The starting design was an antibody Fv modelled against a DNA-binding protein from Haemophilus parahaemolyticus, where it sat across a short helix and the neighbouring strands.

Target sequence: MKKWLVTFLLFFSVSALGLESKIISENEVSAYLYHDVTVCGLVKQVKSTAKATYFNLGGIYPNQKVTFLIWAENRLPFLNKFGNLNMLQNKYLCAKGYVSEYKGKPQIVLTATDLLRFTK

Starting design: VH: QVQLVQSGAEVKKPGASVKVSCKASGYTSTLYWINWVRQAPGQGLEWMGNIFFSIKVLNYNEKFKNRVTMTRDTSTSTVYMELSSLRSEDTAVYYCARSLKARLAYWGQGTLVTVSS VL: DIVMTQSPDSLAVSLGERATINCKSSQSLLRSGHGMNFLTWYQQKPGQPPKLLIYWASNRASGVPDRFSGSGSGTDFTLTISSLQAEDVAVYYCQNYYTLLLTFGGGTKVEIK

Numbering is sequential along each chain. Binder residues are labelled VH or VL, and unlabelled residues belong to the target. All structures and effects on binding were computational predictions, not measurements.

On the helix, VH Leu31, VH Phe52, VH Ile55 and VH Val57 covered Glu28, Ser30, Ala31 and Tyr32, while VH Trp33 hydrogen-bonded to the Ala31 backbone. On the strands, VL Phe38, VL Trp56 and VH Lys101 surrounded Tyr34, with the lysine also forming a salt bridge to Glu101. VL Arg31 engaged the Tyr34 backbone and Asp36, VL His34 leaned on Tyr98, and VL Leu100 lay against Tyr32 and His35.

## Step 1

VL p.Gly33Pro + VL p.Leu100Phe decreased predicted affinity. The proline gained a contact with Tyr98 and the phenylalanine kept those with Tyr32 and His35, but the pose shifted. Replacing flexible glycine with proline may have constrained CDR-L1 unfavourably.

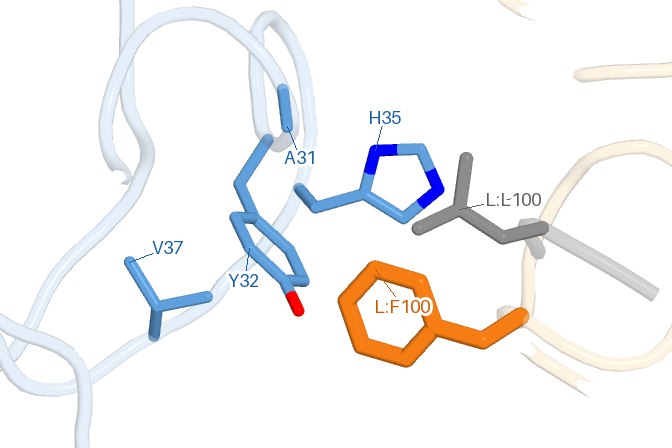
VL p.Leu100Phe is shown near Tyr32 and His35, with the old side chain gray, the new one orange and target residues blue. Here and below, any dashes link polar atoms that lie close in one sampled model; the description keeps to bonds found in a majority of the models.

## Step 2

With VH p.Trp33Tyr + VL p.Arg31Lys + VL p.Leu100Phe, predicted affinity was essentially unchanged, so the starting design remained the current lead. Tyrosine preserved the hydrogen bond to the Ala31 backbone, and lysine preserved the one to Tyr34. The Asp36 salt bridge disappeared, perhaps offset by new packing of VH Val57 on Ala31 and VL His34 on Tyr34.

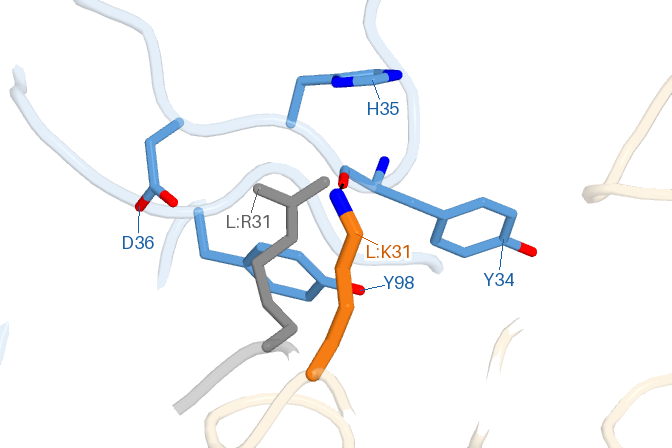
VL p.Arg31Lys is shown beside Tyr34, Asp36 and Tyr98.

## Step 3

VH p.Trp33Gln + VH p.Ile55Tyr + VH p.Val57Lys was predicted to destabilize the complex severely. The variant could not be placed reliably, leaving its contacts unknown. The original side chains had covered Ala31, Glu28 and Tyr32, so making this patch more polar plausibly spoiled its fit to the helix.

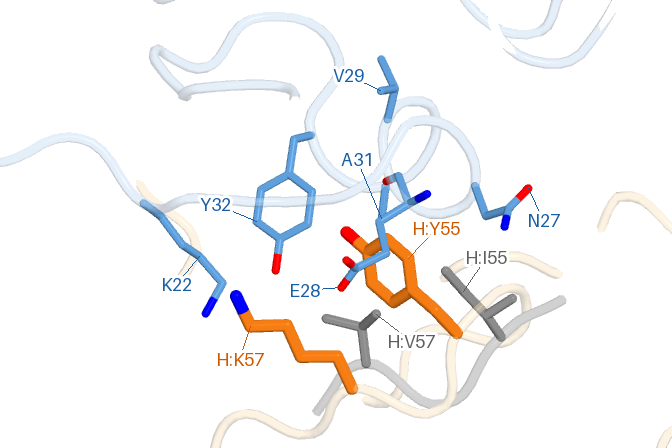
VH p.Ile55Tyr + VH p.Val57Lys is overlaid on the earlier pose near Glu28, Ala31 and Tyr32.

## Step 4

After VH p.Leu31His + VH p.Lys101Ile + VL p.Phe38Ile, predicted affinity decreased sharply. No trustworthy pose emerged. Isoleucine cannot form the salt bridge to Glu101, and the packing partners of Tyr34 were altered too, so either change could have contributed.

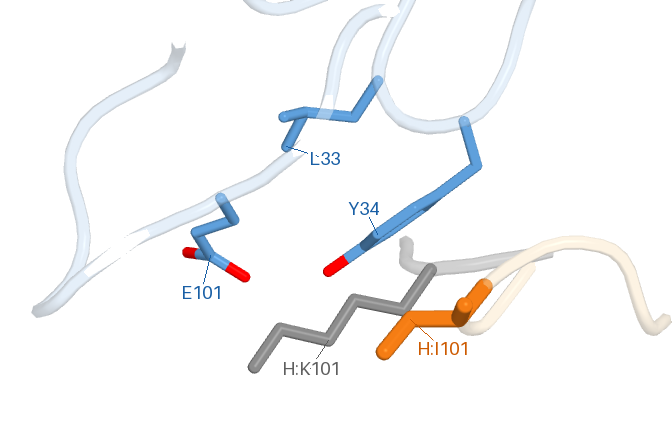
VH p.Lys101Ile is shown with Leu33, Tyr34 and Glu101.

## Step 5

VH p.Leu100Trp + VL p.Arg31Lys + VL p.Leu100Phe was predicted to stabilize the complex, and this variant became the current lead. VH Leu100 had made no consistent contact, whereas the larger tryptophan reached Ser30 and Leu33. VL Lys31 gave up Asp36 but packed against Tyr34 while keeping the backbone hydrogen bond, and VL Phe100 stayed on Tyr32 and His35.

Nearby, VL His34 moved its packing to Tyr34 and gained a backbone hydrogen bond with Tyr98, although VH Trp33 lost its bond to Ala31 and VH Leu31 eased off Ser30. Both VL mutations had appeared in the neutral step 2, which suggests that the tryptophan helped by covering more surface, but it was never tested alone.

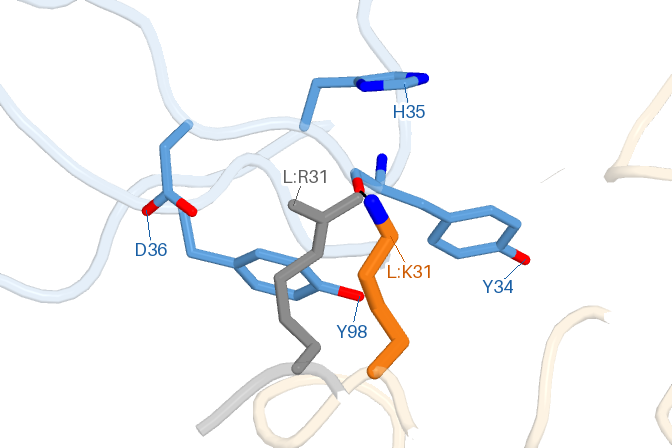
VL p.Arg31Lys is shown among Tyr34, His35, Asp36 and Tyr98.

## Step 6

VH p.Phe52Trp + VH p.Val57Phe caused a large decrease in predicted affinity. VH Trp52 still covered Ser30 and Ala31, but VH Phe57 met Glu28 in place of Tyr32. The pose shifted, and VL His34 lost its hydrogen bond with Tyr98. Together, the larger rings were probably too bulky for a loop already close to the helix.

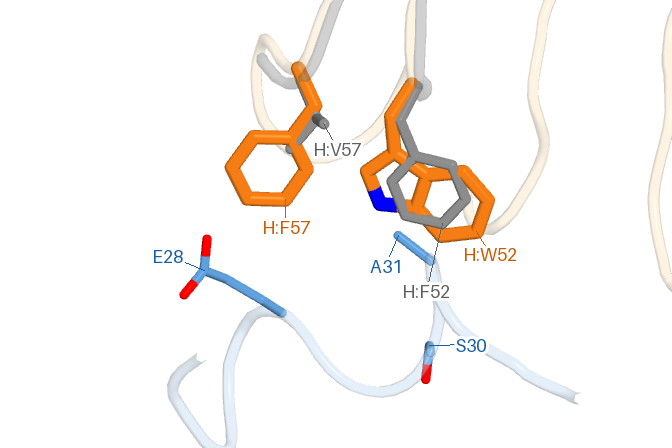
VH p.Phe52Trp + VH p.Val57Phe is shown near Glu28, Ser30 and Ala31, with the old binder overlaid on the new pose.

## Step 7

The combination VH p.Leu31Asp + VH p.Trp33Phe + VL p.Phe100Leu was predicted to destabilize the complex. The mutated positions kept their contacts, which offered no direct explanation. Elsewhere, VH Trp100 left Ser30, VL Lys31 stopped packing against Tyr34 and VL His34 lost its Tyr98 hydrogen bond, so the smaller side chains may have supported the interface less well.

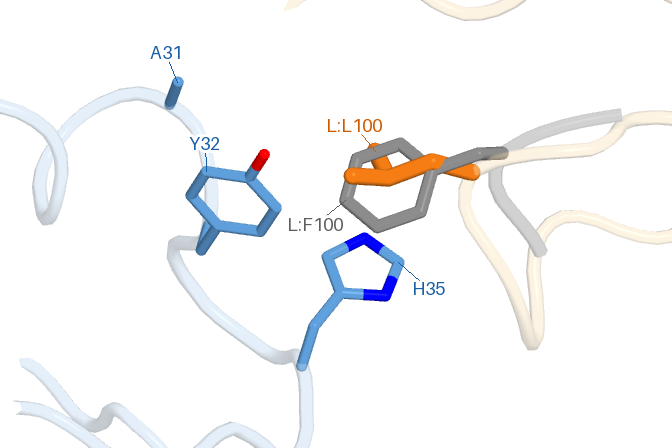
VL p.Phe100Leu is shown beside Ala31, Tyr32 and His35.

## Step 8

VH p.Lys101Arg + VL p.Phe100Ser decreased predicted affinity. Arginine retained the Glu101 salt bridge and the Tyr34 contact, but not the lysine's contact with Leu33. Serine lost Tyr32 and only grazed His35. Removing a ring from between these aromatic neighbours was a likely cost, though the arginine may also have contributed.

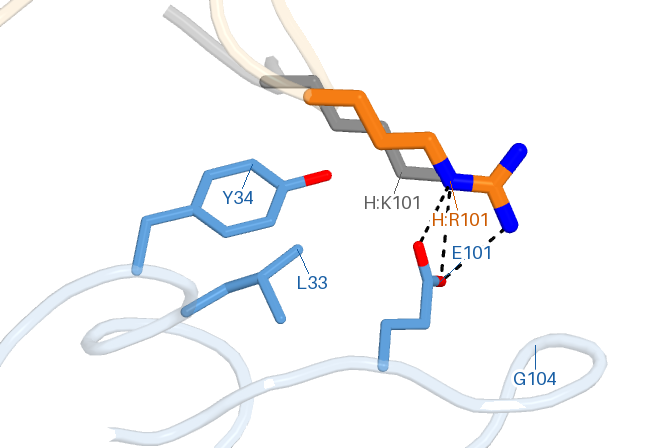
VH p.Lys101Arg is shown with Leu33, Tyr34 and Glu101.

## Step 9

With VH p.Leu31Asp + VH p.Ile55Val, predicted affinity increased, and both mutations joined the current lead. Where leucine had only brushed Ser30, aspartate packed against it and formed a hydrogen bond, a natural pairing for a carboxylate and a serine. The shorter valine drew back from Asn27 and Glu28. The same aspartate had made no such bond in step 7, so its role appeared to depend on the surrounding residues.

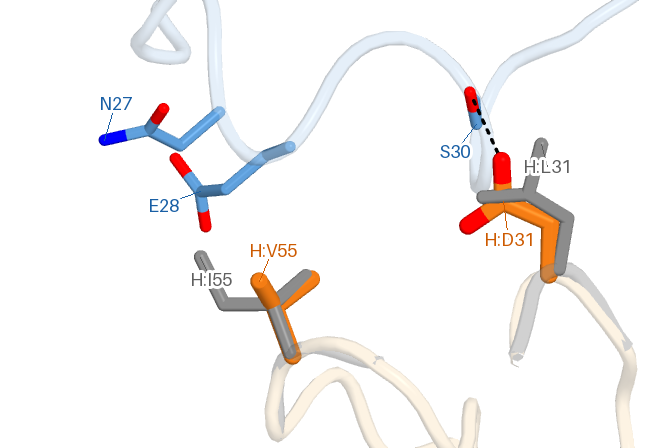
VH p.Leu31Asp + VH p.Ile55Val is shown near Asn27, Glu28 and Ser30, with the old binder overlaid on the new pose.

## Step 10

VH p.Trp33Phe + VH p.Val55Ile + VL p.Phe100Tyr was predicted to destabilize the complex strongly. Isoleucine regained Glu28 and phenylalanine stayed on Ala31, but VH Asp31 and VH Trp100 both lost Ser30. The tyrosine kept Tyr32 while exchanging His35 for Lys22, possibly to accommodate its hydroxyl. The losses at Ser30 and His35 may have outweighed the gains.

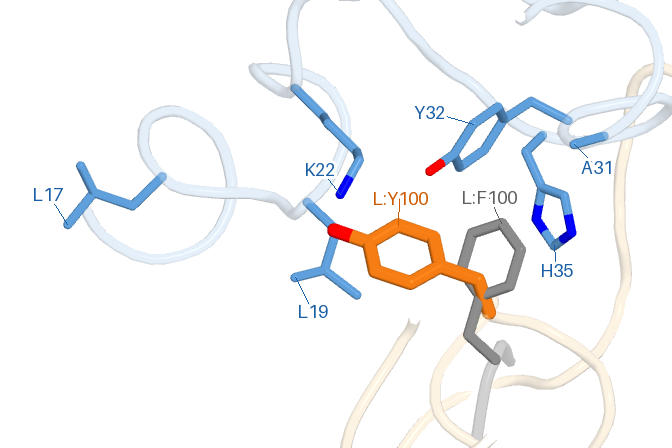
VL p.Phe100Tyr is shown near Lys22, Tyr32 and His35.

## Step 11

Introducing VH p.Lys101Met + VL p.Phe100Ile greatly decreased predicted affinity. Isoleucine still touched Tyr32 and His35. Methionine kept Tyr34 but lost Leu33 and the Glu101 salt bridge, and VH Trp100 came away from Ser30 and Leu33. Since methionine roughly matches lysine in shape, the missing charge was a plausible cause.

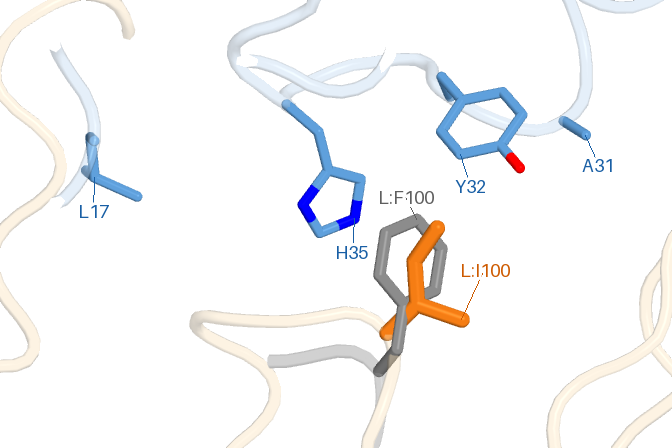
VL p.Phe100Ile is shown with Leu17, Ala31, Tyr32 and His35.

## Step 12

VL p.Lys31Arg + VL p.Phe100Val was predicted to destabilize the complex. Arginine restored the Asp36 salt bridge and hydrogen-bonded to His35, while valine kept Tyr32 and His35. Across the interface, however, VH Asp31 lost Ser30 and VH Val57 lost Ala31. The added VL contacts may have come at the expense of the fit on the helix.

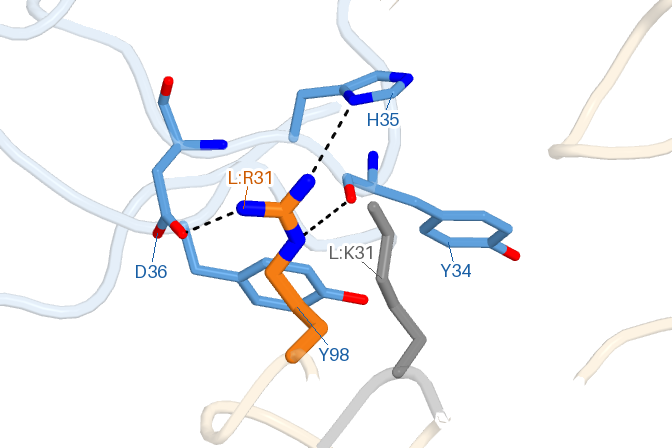
VL p.Lys31Arg is shown beside Tyr34, His35, Asp36 and Tyr98.

## Step 13

Following VH p.Asp31Phe + VH p.Phe52Tyr + VH p.Trp100Tyr, predicted affinity decreased. VH Tyr52 supplied a hydrogen bond to Ser30, but VH Phe31 hardly reached that serine. VH Tyr100 lost the tryptophan's contacts with Ser30 and Leu33, and VH Lys101 also left Leu33. The replacement hydrogen bond apparently could not compensate for the lost packing.

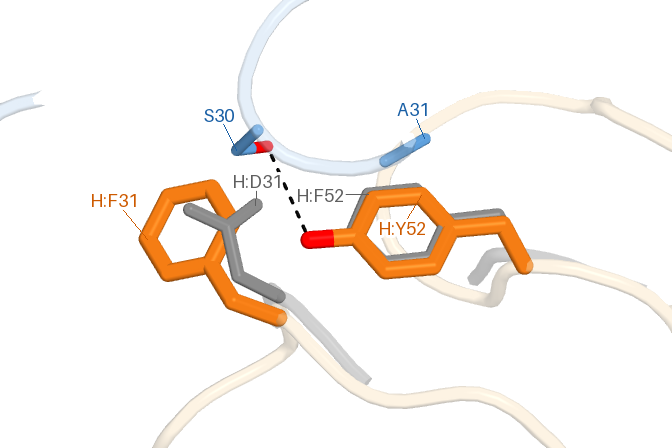
VH p.Asp31Phe + VH p.Phe52Tyr is shown next to Ser30 and Ala31.

## Step 14

VH p.Lys101Trp + VL p.His34Val + VL p.Thr99Ser was predicted to destabilize the complex greatly. No reliable pose was obtained. Tryptophan could not have kept the Glu101 salt bridge, and valine may have disturbed the histidine's contacts with Tyr34 and Tyr98. VL Thr99 had only skimmed His35.

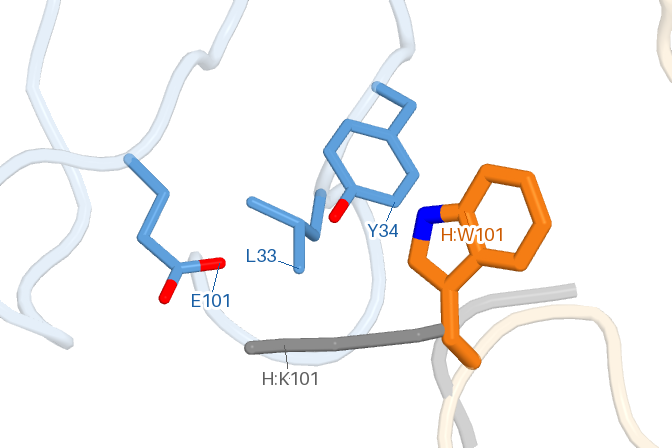
VH p.Lys101Trp is overlaid on the earlier pose near Leu33, Tyr34 and Glu101.

## What the predictions favoured

The best design came from step 9, with predicted affinity far above the start and a confidently modelled interface. It carried VH p.Leu31Asp + VH p.Ile55Val + VH p.Leu100Trp + VL p.Arg31Lys + VL p.Leu100Phe.

Final design: VH: QVQLVQSGAEVKKPGASVKVSCKASGYTSTDYWINWVRQAPGQGLEWMGNIFFSVKVLNYNEKFKNRVTMTRDTSTSTVYMELSSLRSEDTAVYYCARSWKARLAYWGQGTLVTVSS VL: DIVMTQSPDSLAVSLGERATINCKSSQSLLKSGHGMNFLTWYQQKPGQPPKLLIYWASNRASGVPDRFSGSGSGTDFTLTISSLQAEDVAVYYCQNYYTFLLTFGGGTKVEIK

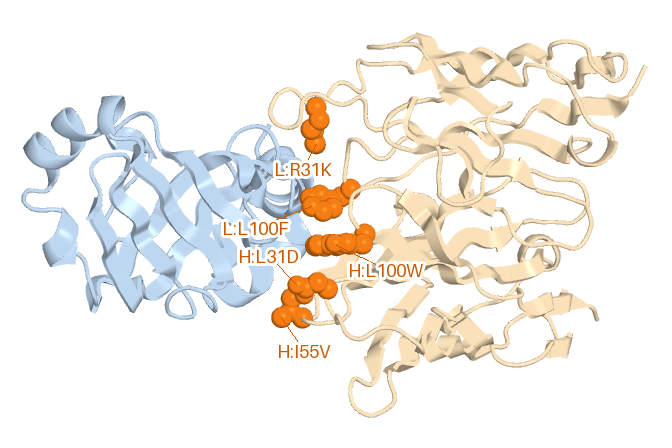
The final complex is shown with the target pale blue, the binder pale orange and the side chains that differ from the start as orange spheres.

Because mutations always came in groups, preferences at single positions are inferences. Along the helix, the predictions favoured a small hydrogen-bond acceptor for Ser30 (VH Asp31), a large ring spanning Ser30 and Leu33 (VH Trp100), aromatics over Ala31 (VH Trp33 and VH Phe52), and compact side chains alongside (VH Val55 and VH Val57).

On the strands, they favoured a positive charge facing Glu101 (VH Lys101), a donor to the Tyr34 backbone (VL Lys31), rings around Tyr34 (VL His34 and VL Phe38), and a nonpolar aromatic against Tyr32 and His35 (VL Phe100). The Asp36 salt bridge appeared dispensable. The predictions disfavoured combinations that removed the charge of VH Lys101, added bulk to CDR-H2, put proline into CDR-L1 or replaced VL Phe100.